Client: The target is a bacterial DinB-like domain-containing protein: MSVLQELLRFNQWANQAVLAHCRTVDPLLLDAPPPPGVYGSIRATLAHLATAEAVYVARLCDEEPQRLPSDVDLEVISASLERTGAALIELAQAIPPDQIISFNSPTFGAVSTPAWVIFAQAIAHGCAHRAQLATLFTQLGAPLPELDLWRFTGIAR

The starting minibinder is: SSEEYKKMKEEFDYIVKNIKDKEEKKKALEELAREAQKALDALPKDEVIPEVDLQLLIGMAYYEIAN

Backbone model:
Amino acid sequence: MSVLQELLRFNQWANQAVLAHCRTVDPLLLDAPPPPGVYGSIRATLAHLATAEAVYVARLCDEEPQRLPSDVDLEVISASLERTGAALIELAQAIPPDQIISFNSPTFGAVSTPAWVIFAQAIAHGCAHRAQLATLFTQLGAPLPELDLWRFTGIAR
Amino acid sequence: SSEEYKKMKEEFDYIVKNIKDKEEKKKALEELAREAQKALDALPKDEVIPEVDLQLLIGMAYYEIAN
């Protein structure tokens, strides 16, 4: 198991933990108006995470990505992140990190990049937006549990 | 828009292919990354696909600087 694969498993676990937290709180909090400095409401941020992961997977597979609207139902977000989380782990097992991935972008046309760049972006992007979600939940009085690598590895259990 | 973004990718490809001096290449890629960041900051939030692609271009620029 590579470090990259473990970080992708962490990313999947952390997204699942956020969704579990969402199911325990007042559903109205998901659409509370966000303060400045974050992506959007909790729902919009989660929909963005799900869409971004779908794009990363599509780029690795040279497919057209599908996007989720910002007002999408929570369980649609959950199903999407479950699918892309598993796909990222499987792709990281199958694709050497230095392998050049080529795809046709609607934004740029032909693009080539080492596979690890896409995997690393998925992890970093996930961490950035989960930090925004943690702040939002704290401000709304429903703080998110700590979702760090120590919790994931079970060291702090 | 789309035309602007394609020009940024063309500029990236030009820099990587044609600029041999390491310091000149680095400066050009840093400027391109700043331009891409300005485009990213101006992007409407519901434009997730170009957002992800602009983030990728920025990452590719810094990867080339490092290697």
């Amino acid at each position: 198991m590579s470090v990259l694969q473990e970080l992708l498993r962490f990313n999947q676990w952390a997204n699942q933990a956020v969704l579990a937290h969402c199911r325990t709180v007042d559903p109205l909090l998901l659409d509370a108006p966000p303060p400045p400095g974050v992506y959007g409401s909790i729902r919009a941020t989660l929909a963005h995470l799900a869409t971004a992961e779908a794009v990363y997977v599509a780029r690795l597979c040279d497919e057209e990505p599908q996007r989720l609207p910002s007002d999408v139902d929570l369980e649609v977000i959950s199903a999407s992140l479950e699918r892309t989380g598993a796909a990222l782990i499987e792709l990281a097992q199958a694709i050497p990190p230095d392998q050049i991935i080529s795809f046709n972008s609607p934004t740029f046309g032909a693009v080539s990049t080492p596979a690890w760049v896409i995997f690393a972006q998925a992890i970093a992007h996930g961490c950035a937006h989960r930090a925004q979600l943690a702040t939002l939940f704290t401000q709304l009085g429903a703080p998110l549990p700590e979702l760090d690598l120590w919790r994931f590895t079970g060291i702090a259990r | 828009s789309s035309e602007e973004y394609k020009k940024m990718k063309e500029e990236f490809d030009y820099i990587v292919k044609n600029i041999k001096d390491k310091e000149e290449k680095k400066k050009a890629l840093e400027e391109l990354a700043r331009e891409a960041q300005k485009a990213l900051d101006a992007l409407p939030k519901d434009e997730v696909i170009p957002e992800v692609d602009l983030q990728l271009l920025i990452g590719m620029a810094y990867y080339e600087i490092a290697n």

Consultant: Every structure and binding outcome here is a prediction, with no measurement behind it.

Client: Is the binder's Tyr5Pro, Ile49Met variant stronger or weaker than the start?

Consultant: Weaker, by prediction, so the start remains the template, our best so far. Tyr5 in helix 1 rests on target Thr107 and Phe108, and Ile49 in helix 3 on target Pro65 and Pro106. The variant has no reliable pose. Proline may disturb the helix, but neither swap is isolated.

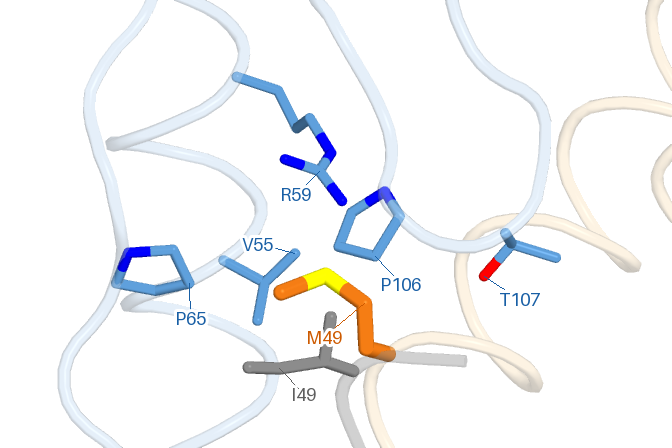
Ile49Met near target Pro65 and Pro106, with the old side chain gray, the new one orange and target residues blue. In every panel, a dashed line is a polar contact in that particular model; the text counts only contacts that most of the models share.

Client: Assume Leu56Arg is introduced. Is binding predicted to drop?

Consultant: Yes, it's predicted to drop. Leu56 lies against target Phe103 and Thr113. The variant cannot be placed confidently, but a charge probably suits that largely nonpolar patch poorly.

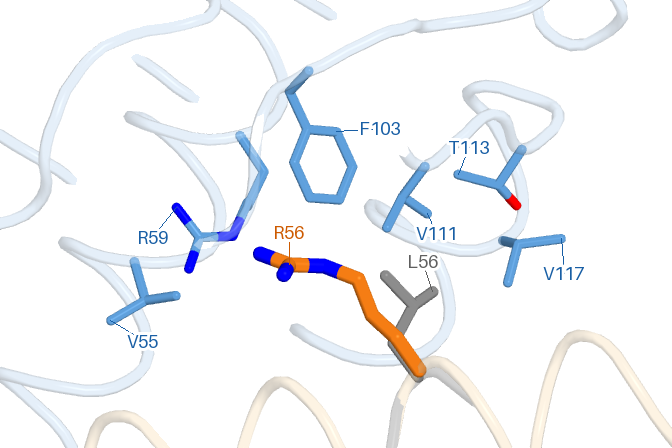
Leu56Arg laid onto the earlier pose, near target Phe103 and Thr113.

Client: What happens to binding with Val52Ile?

Consultant: It's predicted to rise, making this the template. Both side chains touch target Ala52, Val55 and Tyr56. The extra carbon may fill this hydrophobic site better, despite some packing lost elsewhere.

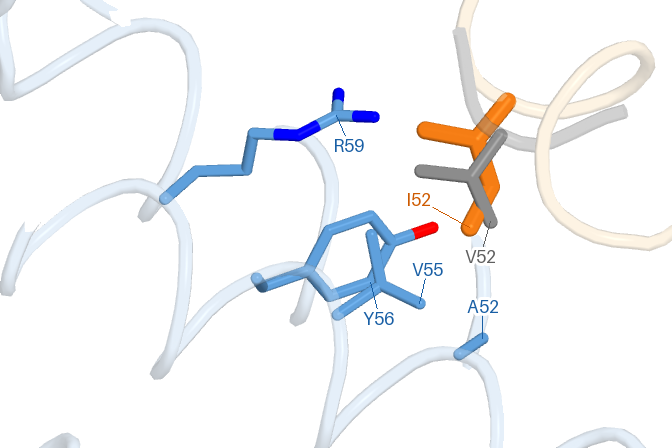
Val52Ile beside target Ala52, Val55 and Tyr56.

Client: Which better describes Ile49Gln with Asp53Leu: stronger than the template, or weaker?

Consultant: Far weaker, as modelled, with no dependable pose. Ile49 touches target Pro106, while Asp53 forms a salt bridge with target Arg59 and hydrogen bonds to Ser105 and Thr107. Leucine's side chain can make none of those bonds, a plausible cause, though Gln49 may contribute.

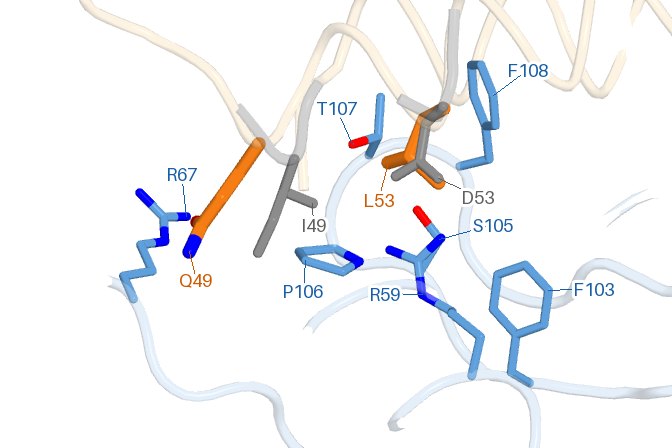
Asp53Leu and Ile49Gln laid onto the earlier pose, near target Arg59, Ser105, Pro106 and Thr107.

Client: Suppose Lys6Thr and Lys45Phe go in. Does predicted binding fall?

Consultant: Yes, steeply, and the pose is uncertain. Lys6 leans on target Phe108, and Lys45, in the binder's loop, hydrogen-bonds to target Tyr39's backbone. Threonine may not reach, and a phenyl ring cannot donate that bond; either could matter.

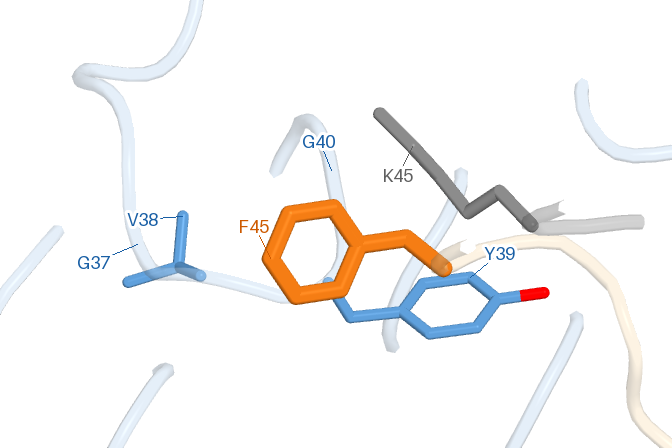
Lys45Phe beside target Val38 and Tyr39.

Client: What happens with Ile49Gln and Met60His?

Consultant: Predicted binding goes down. Position 49 trades target Pro106 for Val55, Pro65 and a hydrogen bond to Arg59. Met60 grazes target Ser112, and His60 grazes Thr113 too. The new bond may not repay the cost of taking polar groups out of water.

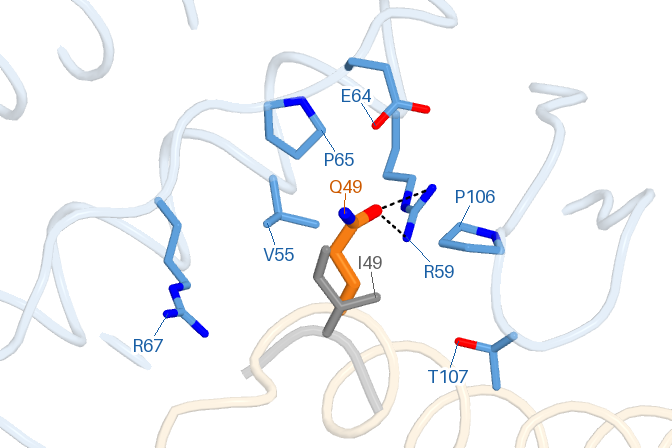
Ile49Gln among target Val55, Arg59, Pro65 and Pro106.

Client: Is Leu57Gln with Tyr63Phe a stronger binder or a weaker one?

Consultant: A far weaker one, by prediction, with no trustworthy pose. Leu57 sits against target Phe108, while Tyr63 has no consistent contact in this template. Losing nonpolar cover on that ring is my guess, but the swaps aren't separated.

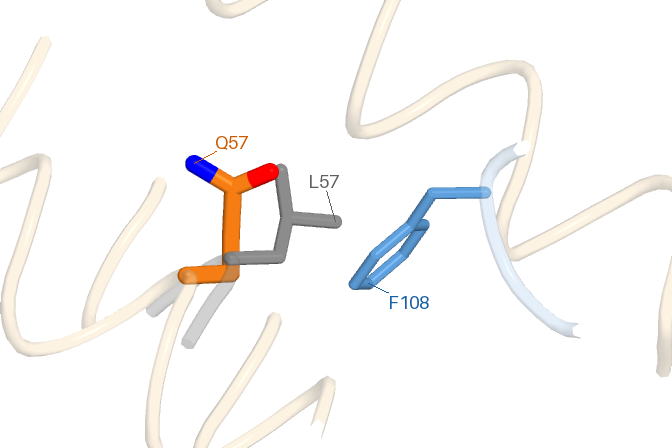
Leu57Gln beside target Phe108.

Client: Assume Asp53Glu. Is binding expected to drop?

Consultant: Yes, it's expected to drop sharply, leaving the pose unresolved. The charge is unchanged, so Asp53's bonds to target Arg59, Ser105 and Thr107 seem to depend on its exact length.

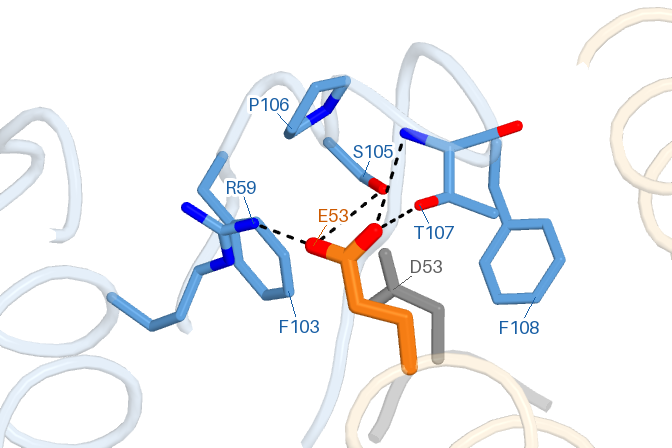
Asp53Glu near target Arg59, Ser105 and Thr107.

Client: What does Asp46Gly do to binding?

Consultant: It's predicted to stay put, so the template keeps Asp46, which only brushes target Tyr39 and Arg67. Gly46 gains a backbone hydrogen bond to Tyr39 as binder Lys45 loses its own, perhaps an even trade.

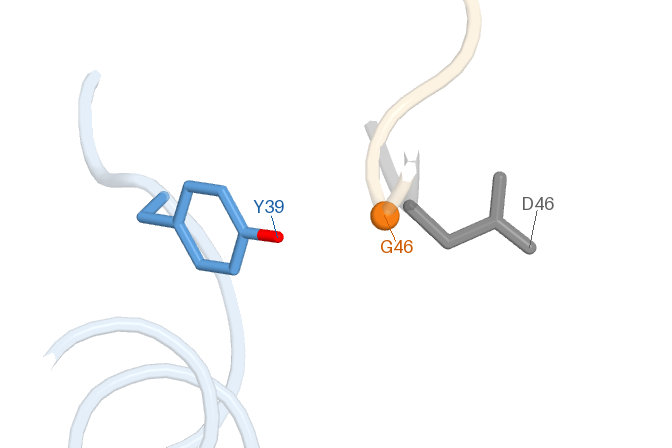
Asp46Gly beside target Tyr39.

Client: Is Tyr5His with Ile52Val stronger or weaker?

Consultant: Weaker, as computed, and not reliably placed. It undoes the earlier gain against target Ala52, Val55 and Tyr56, and alters the ring resting on target Thr107 and Phe108. Histidine's own effect is unclear.

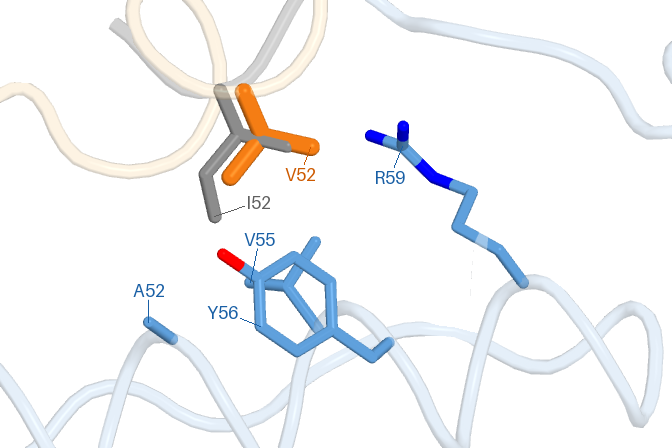
Ile52Val beside target Ala52, Val55 and Tyr56.

Client: Suppose Ile49Met and Gly59Met are introduced. Does binding drop?

Consultant: No, it's predicted to rise, and both join the template. Met49 keeps target Pro106 and adds Val55. Gly59 has no steady partner, whereas Met59 reaches target Val117, Ala120 and Gln121. More buried nonpolar surface probably helps, though neither swap can take sole credit.

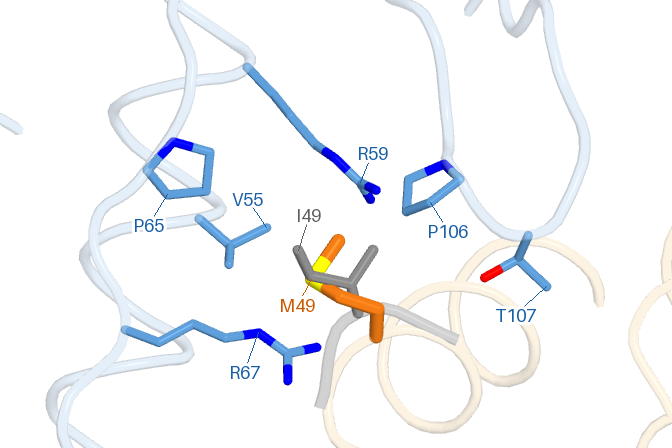
Ile49Met near target Val55 and Pro106.

Client: What happens in the Lys45Gln variant?

Consultant: Predicted binding goes up greatly, and it becomes the template. Like lysine, glutamine lies on target Tyr39 and bonds to Val38's backbone, but it also bonds to Pro35's. Binder Asp46 gains backbone bonds to Tyr39. A neutral amide, able to donate and accept, may seat the two loops together better.

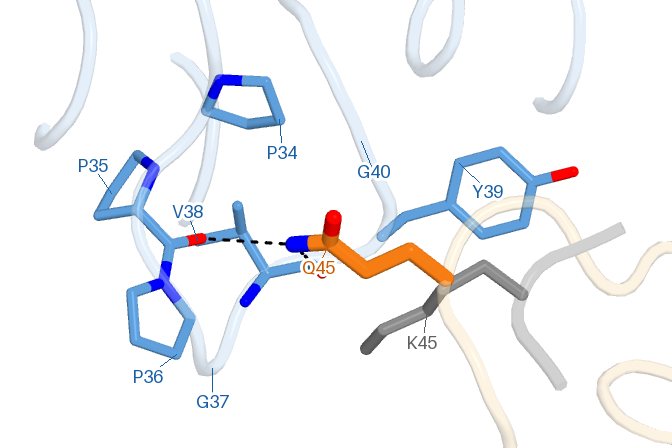
Lys45Gln beside target Pro35, Val38 and Tyr39.

Client: Is Met8Leu with Asp46Gly stronger or weaker?

Consultant: Stronger, by prediction, so both are kept. Position 8 has no regular target contact either way, and position 46 retains its backbone bonds to target Tyr39. Binder Glu47 now bonds to Tyr39 too, and binder Glu51 meets target His125. Glycine may help the loop settle, but it makes little difference alone on an earlier template, so leucine could matter indirectly.

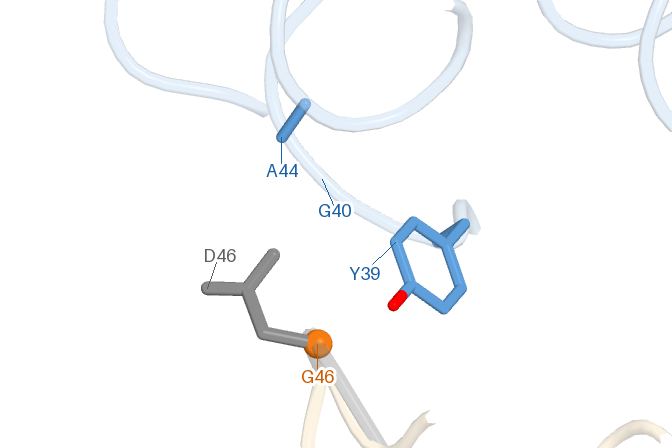
Asp46Gly near target Tyr39 and Gly40.

Client: Assume Asp53His and Leu56Thr. Is binding predicted to drop?

Consultant: Yes, heavily, with no credible pose. Histidine gives up the negative charge facing target Arg59, and threonine shortens the side chain touching target Phe103 and Gln121. Both could hurt.

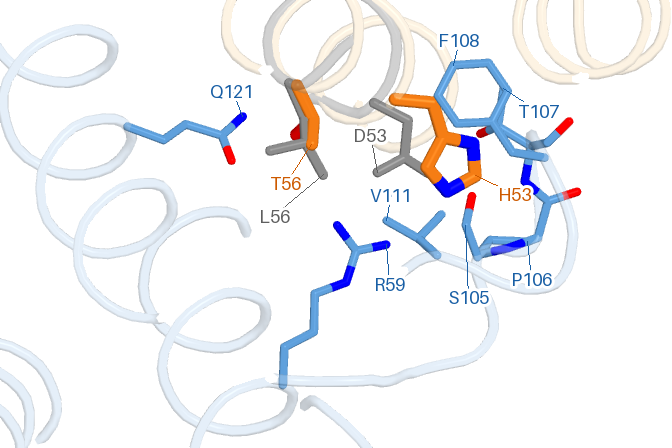
Asp53His and Leu56Thr laid onto the earlier pose, near target Arg59, Thr107 and Gln121.

Client: What happens with Leu56Met and Leu57Glu?

Consultant: Modelled binding goes down. Position 56 still touches target Phe103 and Gln121, and 57 still touches Phe108, so the contacts don't explain it. A charge against that ring may be costly.

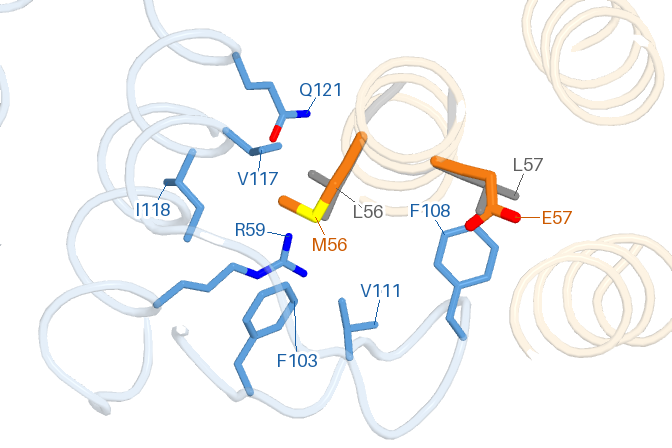
Leu56Met and Leu57Glu near target Phe103, Phe108 and Gln121.

Client: Is Met49His stronger or weaker than the template?

Consultant: Weaker, in the prediction. Histidine keeps target Pro106 and the backbone bond to Thr107 but loses Val55 and Arg67, perhaps because its ring lacks methionine's flexible reach.

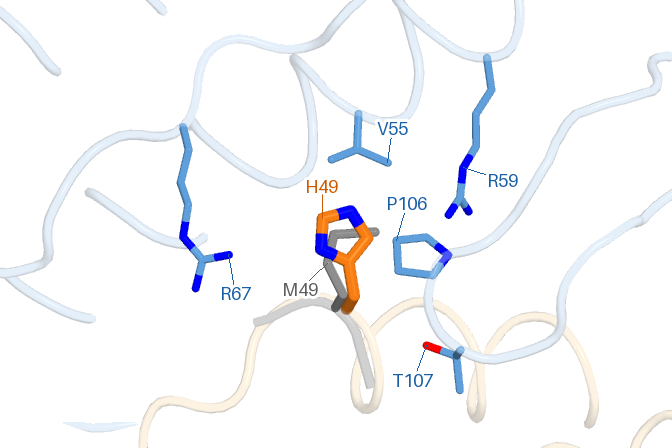
Met49His among target Val55, Arg67, Pro106 and Thr107.

Client: Which design comes out best overall?

Consultant: The one carrying Met8Leu, Lys45Gln, Asp46Gly, Ile49Met, Val52Ile and Gly59Met, predicted to bind far better than the start, with a confidently modelled interface: SSEEYKKLKEEFDYIVKNIKDKEEKKKALEELAREAQKALDALPQGEVMPEIDLQLLIMMAYYEIAN

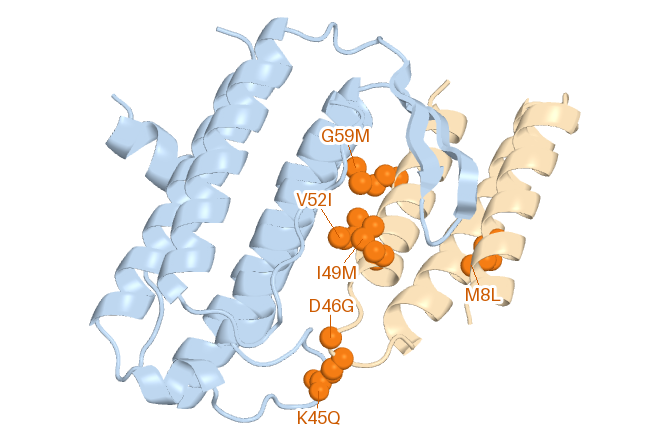
The final complex, target pale blue and binder pale orange, with side chains that differ from the start as orange spheres.

Client: What does this target want from a binder?

Consultant: The predictions favor a largely hydrophobic face on helix 3 around a precise polar anchor, Asp53, bonded to target Arg59, Ser105 and Thr107. Binder Met49 and Ile52 cover target Val55, Leu56 meets target Phe103, Met59 reaches target Val117 and Ala120, and Leu57 joins Tyr5 on target Phe108. Binder Glu51 bonds to target His48, His125 and His129, though no swap tests it. In the binder's loop, they favor Gln45, with backbone bonds from Gly46 and Glu47 to target Tyr39.

They disfavor replacing Asp53, even with glutamate, and putting arginine at 56 or histidine at 49. On the less certain evidence of paired swaps, they also disfavor polar residues at 57, phenylalanine at 45 and losing Tyr5.